User: How can an antibody grip a surface where greasy side chains lie among charged ones, covering the former without stranding the latter? The target is a bacterial ParE-like toxin domain-containing protein.

Target: MKIRRSASFFKDYKNLPAQIQIRADKQLLSLVENPKHPSLRIKKLRGTDIFEIRVTQGYRLTFKIEKEFLILRRIGTHDLLKQEGRR

Starting Fv: VH: EVQLVESGAEVKKPGSSVKVSCKASGDTRSIYVLSWVRQAPGQGLEWMGGIFSVNGYINYAQKFQGRVTITADESTSTAYMELSSLRSEDTAVYYCARRPLLLLLNPEELKLSEVWGQGTTVTVSS VL: QSALTQPASVSGSLGQSVTISCTGSSSYIGDDNIVSWYQQHPGKAPNLMIYDSNRASGVSNRFSGSKSGNTASLTISGLQAEDEADYYCSSESETTPPVFGGGTKLTVL

Expert: It has to match both shape and charge across the target's helices and neighboring strands. All structures here are computed, so every effect on binding is a prediction rather than a measurement. Binder residues carry HC or LC for heavy or light chain, unprefixed residues are the target's, and numbering is sequential along each chain.

User: What does threonine in place of LC Asn54, in CDR-L2, do?

Expert: It brings a predicted gain and becomes the running best. Threonine keeps the asparagine's contact with Leu29 and adds a hydrogen bond to Glu33. That may outweigh losing the LC Asp31 salt bridge to Arg41 and the LC Asp52 hydrogen bond to His37.

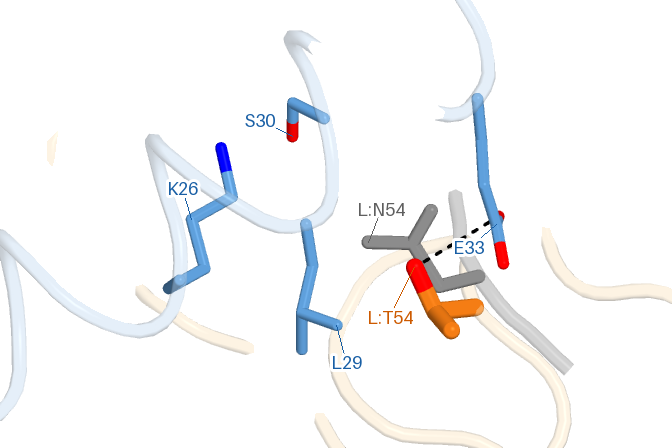
Threonine (orange) in place of LC Asn54 (gray), with target residues including Leu29 and Glu33 in blue. These views use one predicted model apiece and draw its polar contacts as dashes; the text follows the consensus of the predictions, so the two can differ.

User: What about phenylalanine in place of HC Leu110 with proline in place of LC Ser53?

Expert: This variant is a poorer predicted binder. The CDR-H3 ring rests against Ile3 and Leu29, while proline, like serine, only grazes the target. Next door, LC Asp52 loses its salt bridge to Lys26, perhaps because proline reshapes the loop, though either mutation could be responsible.

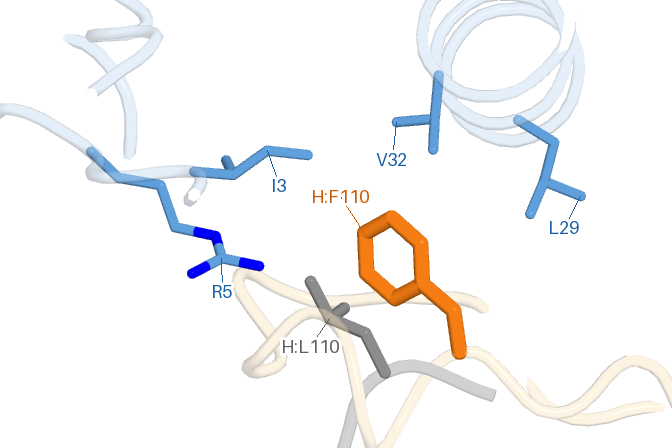
Phenylalanine in place of HC Leu110, near Ile3 and Leu29.

User: And methionine in place of HC Val33 with isoleucine in place of HC Leu105?

Expert: The pair is predicted to be harmful. Methionine reaches from CDR-H1 to Ile22, where valine has no lasting contact. However, backbone hydrogen bonds from HC position 105 to Arg5 and from HC Leu103 to Asp25 disappear, plausibly costing more than the new packing returns.

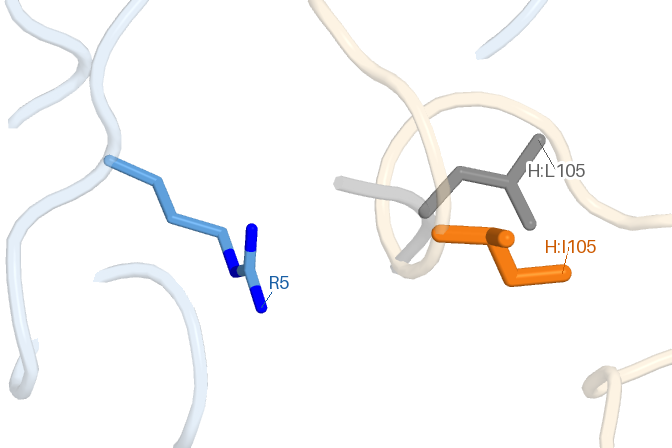
Isoleucine in place of HC Leu105, beside Arg5.

User: How does aspartate in place of HC Phe52, in CDR-H2, fare?

Expert: It gives a large predicted loss. Phenylalanine covers Ala18 and Ile22, a nonpolar patch that probably offers a carboxylate nothing in return for shedding water. The variant cannot be placed reliably on the target, so its contacts are unknown.

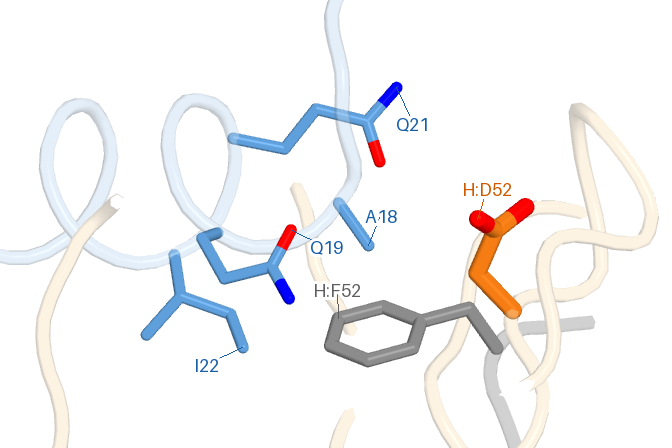
Aspartate in place of HC Phe52, with Ala18 and Ile22.

User: Tyrosine in place of LC Asp32, in CDR-L1?

Expert: That is expected to be a much weaker binder. Aspartate forms salt bridges with Arg23 and Arg54, and its backbone bonds to Arg23. No dependable arrangement emerges for tyrosine, but a bulky neutral ring presumably cannot replace that charge pairing.

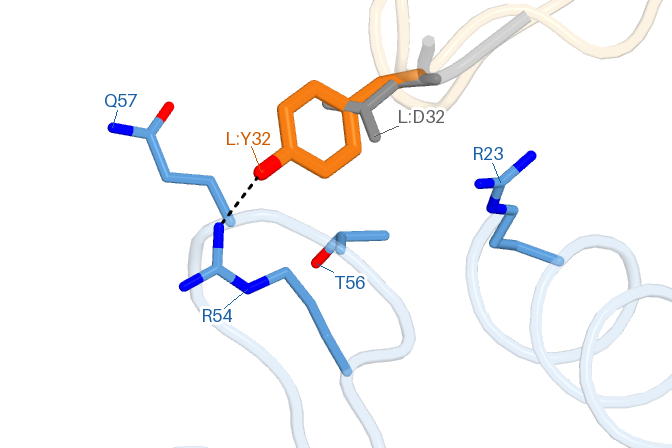
Tyrosine in place of LC Asp32, with Arg23 and Arg54.

User: Leucine in place of LC Ile34, in the same loop?

Expert: It is predicted to be very harmful. Isoleucine lies against Arg23 and Lys26, whose long side chains offer hydrocarbon surface. Leucine branches farther from the backbone and may fit poorly, but the modelled complex is too uncertain for contacts to explain so large an effect.

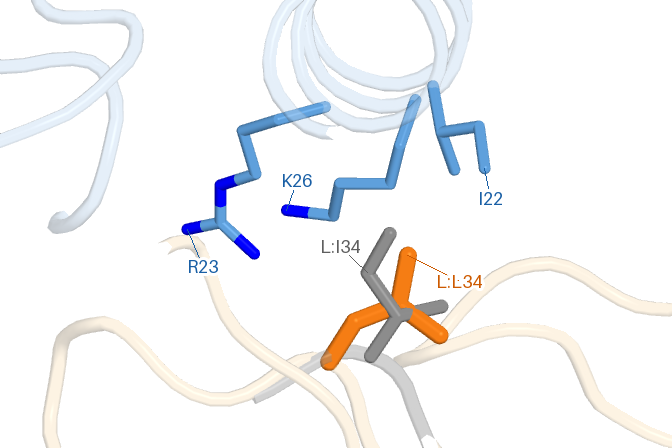
Leucine in place of LC Ile34, with Ile22, Arg23 and Lys26.

User: What about asparagine in place of HC Val54 with isoleucine in place of HC Leu112?

Expert: This is a better predicted binder, and both mutations join the running best. Valine's contact with Lys14 and leucine's with Leu29 fade to glancing ones, while HC Leu110 settles onto Leu29 and LC Thr54 leaves it. Asparagine may suit the polar surroundings of Lys14 and Gln21, but the contacts do not clearly explain the gain, and neither mutation is isolated.

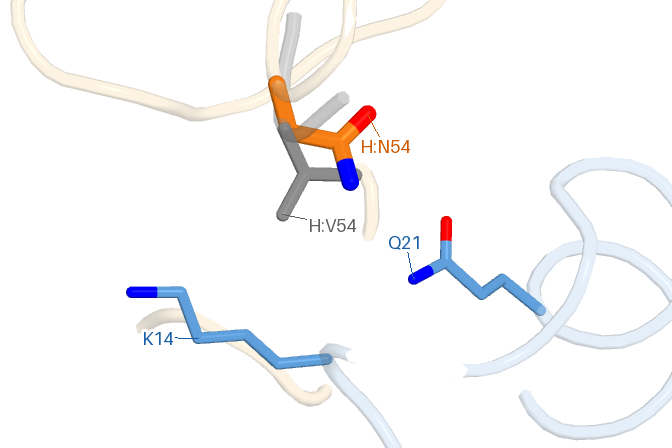
Asparagine in place of HC Val54, near Lys14 and Gln21.

User: And valine in place of HC Phe52?

Expert: It is predicted to be harmless, with no clear gain, so the running best keeps phenylalanine. Valine holds Ala18 but lets go of Ile22. Set beside aspartate, this suggests that nonpolar character matters more here than an aromatic ring.

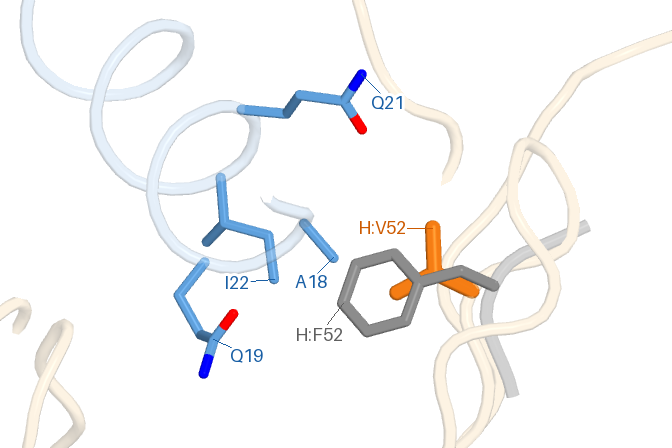
Valine in place of HC Phe52, with Ala18 and Ile22.

User: Threonine in place of HC Pro107, in CDR-H3?

Expert: The mutation is predicted to be helpful and is carried forward. Proline's contact with Ile3 gives way to a backbone hydrogen bond with Arg5. The HC Leu102 backbone also gains Arg5, and that of HC Leu103 gains Asp25, although HC Leu104 leaves Phe10 and Lys14. Removing proline's ring probably frees the loop to align its backbone with these partners.

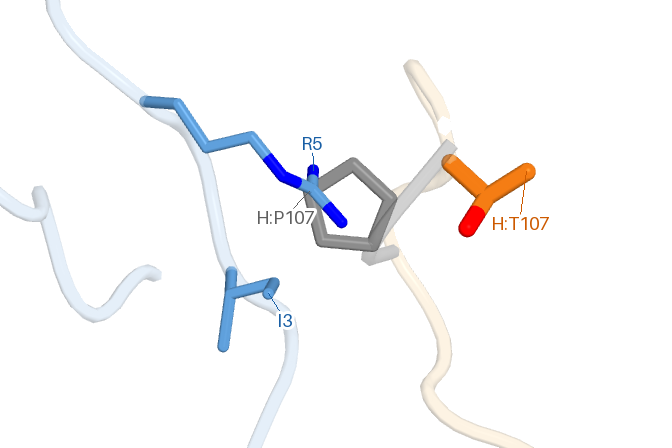
Threonine in place of HC Pro107, near Ile3 and Arg5.

User: Aspartate in place of HC Leu102, also in CDR-H3?

Expert: The predicted loss is large. Leucine lies against Asp25 and Leu29, with its backbone bonded to Arg5 and Asp25. Aspartate merely brushes Asp25, likely because the like charges repel and the hydrocarbon that covers Leu29 is gone.

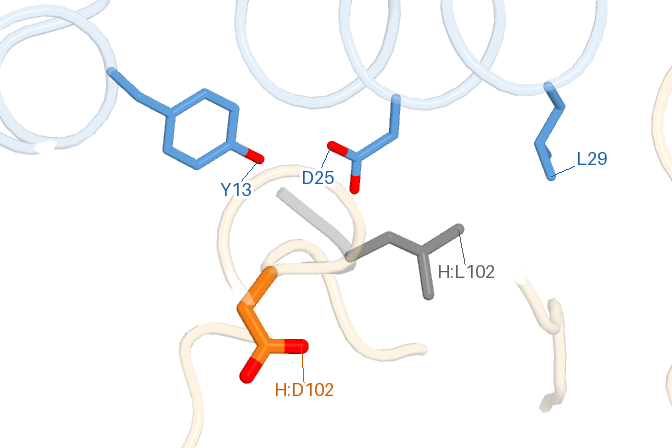
Aspartate in place of HC Leu102, with Tyr13, Asp25 and Leu29.

User: What happens with phenylalanine in place of HC Leu103?

Expert: It is expected to be a weaker binder. Leucine nestles among Phe9, Tyr13, Ala24, Asp25 and Leu28. The ring reaches Leu72 but gives up Ala24 and the backbone bond to Asp25, suggesting that extra bulk displaces the loop.

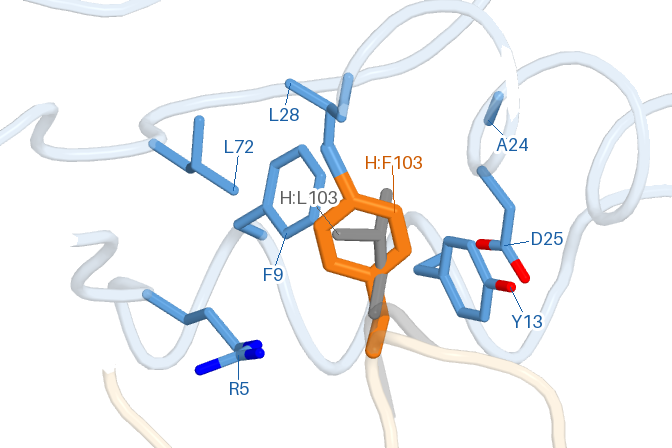
Phenylalanine in place of HC Leu103, among Phe9, Tyr13, Leu28 and Leu72.

User: And isoleucine in place of HC Leu103 with valine in place of HC Asn106?

Expert: Together they give a predicted loss. Isoleucine keeps Phe9 and Tyr13 but loses Ala24, Leu28 and the backbone bonds to Arg5 and Asp25. Valine lacks even asparagine's faint contact with Arg5 and Phe10, and HC Leu102 and HC Thr107 also release Arg5. Both new residues branch near the backbone, so either might distort the loop.

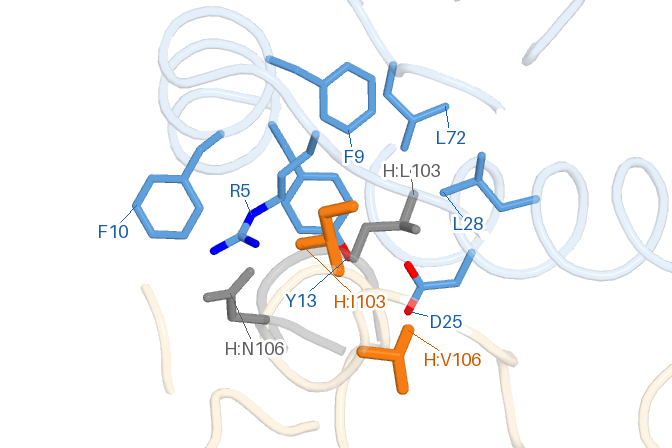
Isoleucine in place of HC Leu103 and valine in place of HC Asn106, with Arg5, Phe9 and Tyr13.

User: Tryptophan in place of HC Leu105 with glutamine in place of LC Ser93?

Expert: This is a far poorer predicted binder. Tryptophan retains the backbone bond to Arg5, while glutamine, in CDR-L3, loses serine's slight touch on Gln19. LC Asp31, LC Ile34 and LC Glu94 lose contacts with Arg23, Ile22 and Gln19 respectively. The light chain seems to loosen, though the cause cannot be assigned to one mutation.

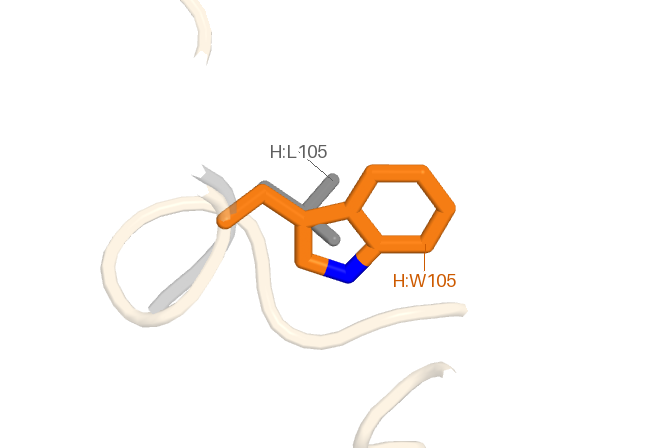
Tryptophan in place of HC Leu105, with no target residue close enough to draw.

User: Isoleucine in place of HC Leu105 with arginine in place of LC Ser53?

Expert: That combination is predicted to be harmful. Isoleucine keeps the backbone bond to Arg5 this time. Where serine skims Ser30 and Glu33, arginine bonds to Ser30 and meets Hi​s37, but brings positive charge near Lys26. Repulsion may contribute, as may backbone bonds lost at HC Leu102, HC Leu103 and LC Asp31.

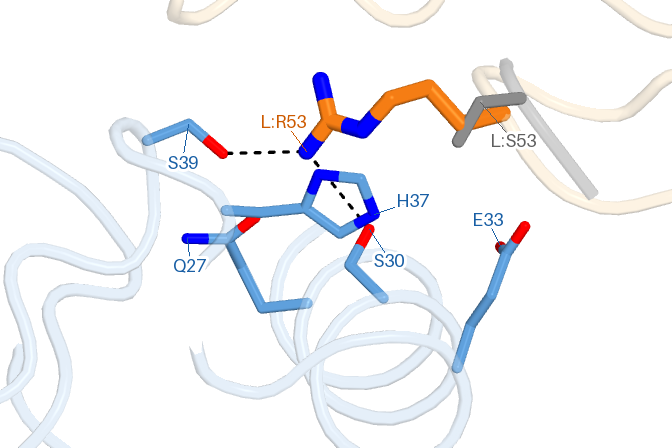
Arginine in place of LC Ser53, near Ser30, Glu33 and His37.

User: Threonine in place of HC Asn54 with aspartate in place of HC Thr107?

Expert: The variant is expected to be a weaker binder. Threonine trades asparagine's hydrogen bond to the Lys14 backbone for one to Gln21. Aspartate exchanges the Arg5 bond for backbone pairing with Ile3 and a salt bridge to Arg4. HC Glu108 meanwhile loses Arg4 and Phe69, so the new bridge may simply replace an existing one.

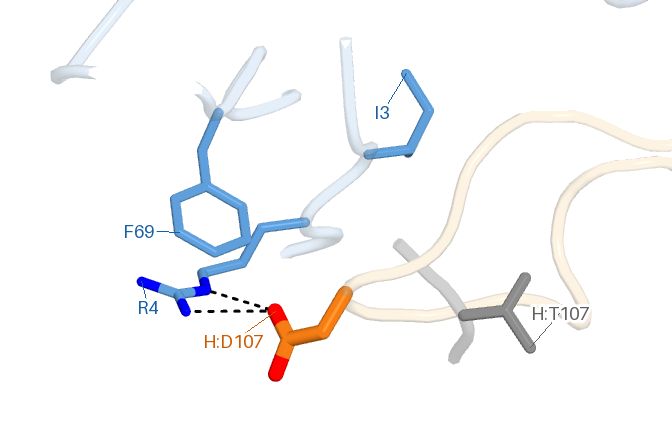
Aspartate in place of HC Thr107, with the old binder laid onto the new pose, near Ile3, Arg4 and Phe69.

User: Which design comes out best overall?

Expert: It is the one with threonine in place of LC Asn54, asparagine in place of HC Val54, isoleucine in place of HC Leu112 and threonine in place of HC Pro107. It is a far better predicted binder than the start, with a confidently modelled interface.

Final Fv: VH: EVQLVESGAEVKKPGSSVKVSCKASGDTRSIYVLSWVRQAPGQGLEWMGGIFSNNGYINYAQKFQGRVTITADESTSTAYMELSSLRSEDTAVYYCARRPLLLLLNTEELKISEVWGQGTTVTVSS VL: QSALTQPASVSGSLGQSVTISCTGSSSYIGDDNIVSWYQQHPGKAPNLMIYDSTRASGVSNRFSGSKSGNTASLTISGLQAEDEADYYCSSESETTPPVFGGGTKLTVL

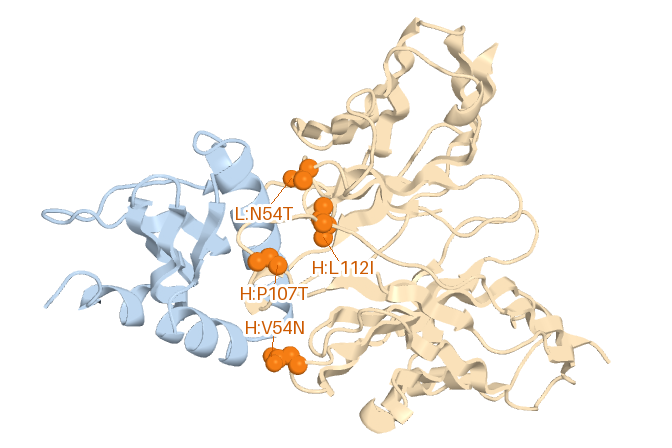
The final complex, with the target pale blue, the binder pale orange and side chains that differ from the start as orange spheres.

User: What does this target want from a binder?

Expert: The predictions favor an aliphatic CDR-H3, with HC Leu103 among Phe9, Tyr13 and Leu28, and HC Leu102 and HC Leu110 over Leu29. They also favor a loop backbone able to bond with Arg5 and Asp25, helped by HC Thr107. HC position 52 suits a nonpolar side chain, either phenylalanine or valine, and LC position 34 prefers isoleucine to leucine.

Around this core, acids meet the target's bases: LC Asp32 with Arg23 and Arg54, LC Asp52 with Lys26, and HC Glu108 with Arg4. LC Thr54 adds a hydrogen bond to Glu33. The predictions argue against aspartate at HC position 52 or 102, a bulkier ring at HC position 103, and giving up the charge of LC Asp32 for tyrosine. New contacts deserve caution when they come at the cost of existing salt bridges or backbone bonds.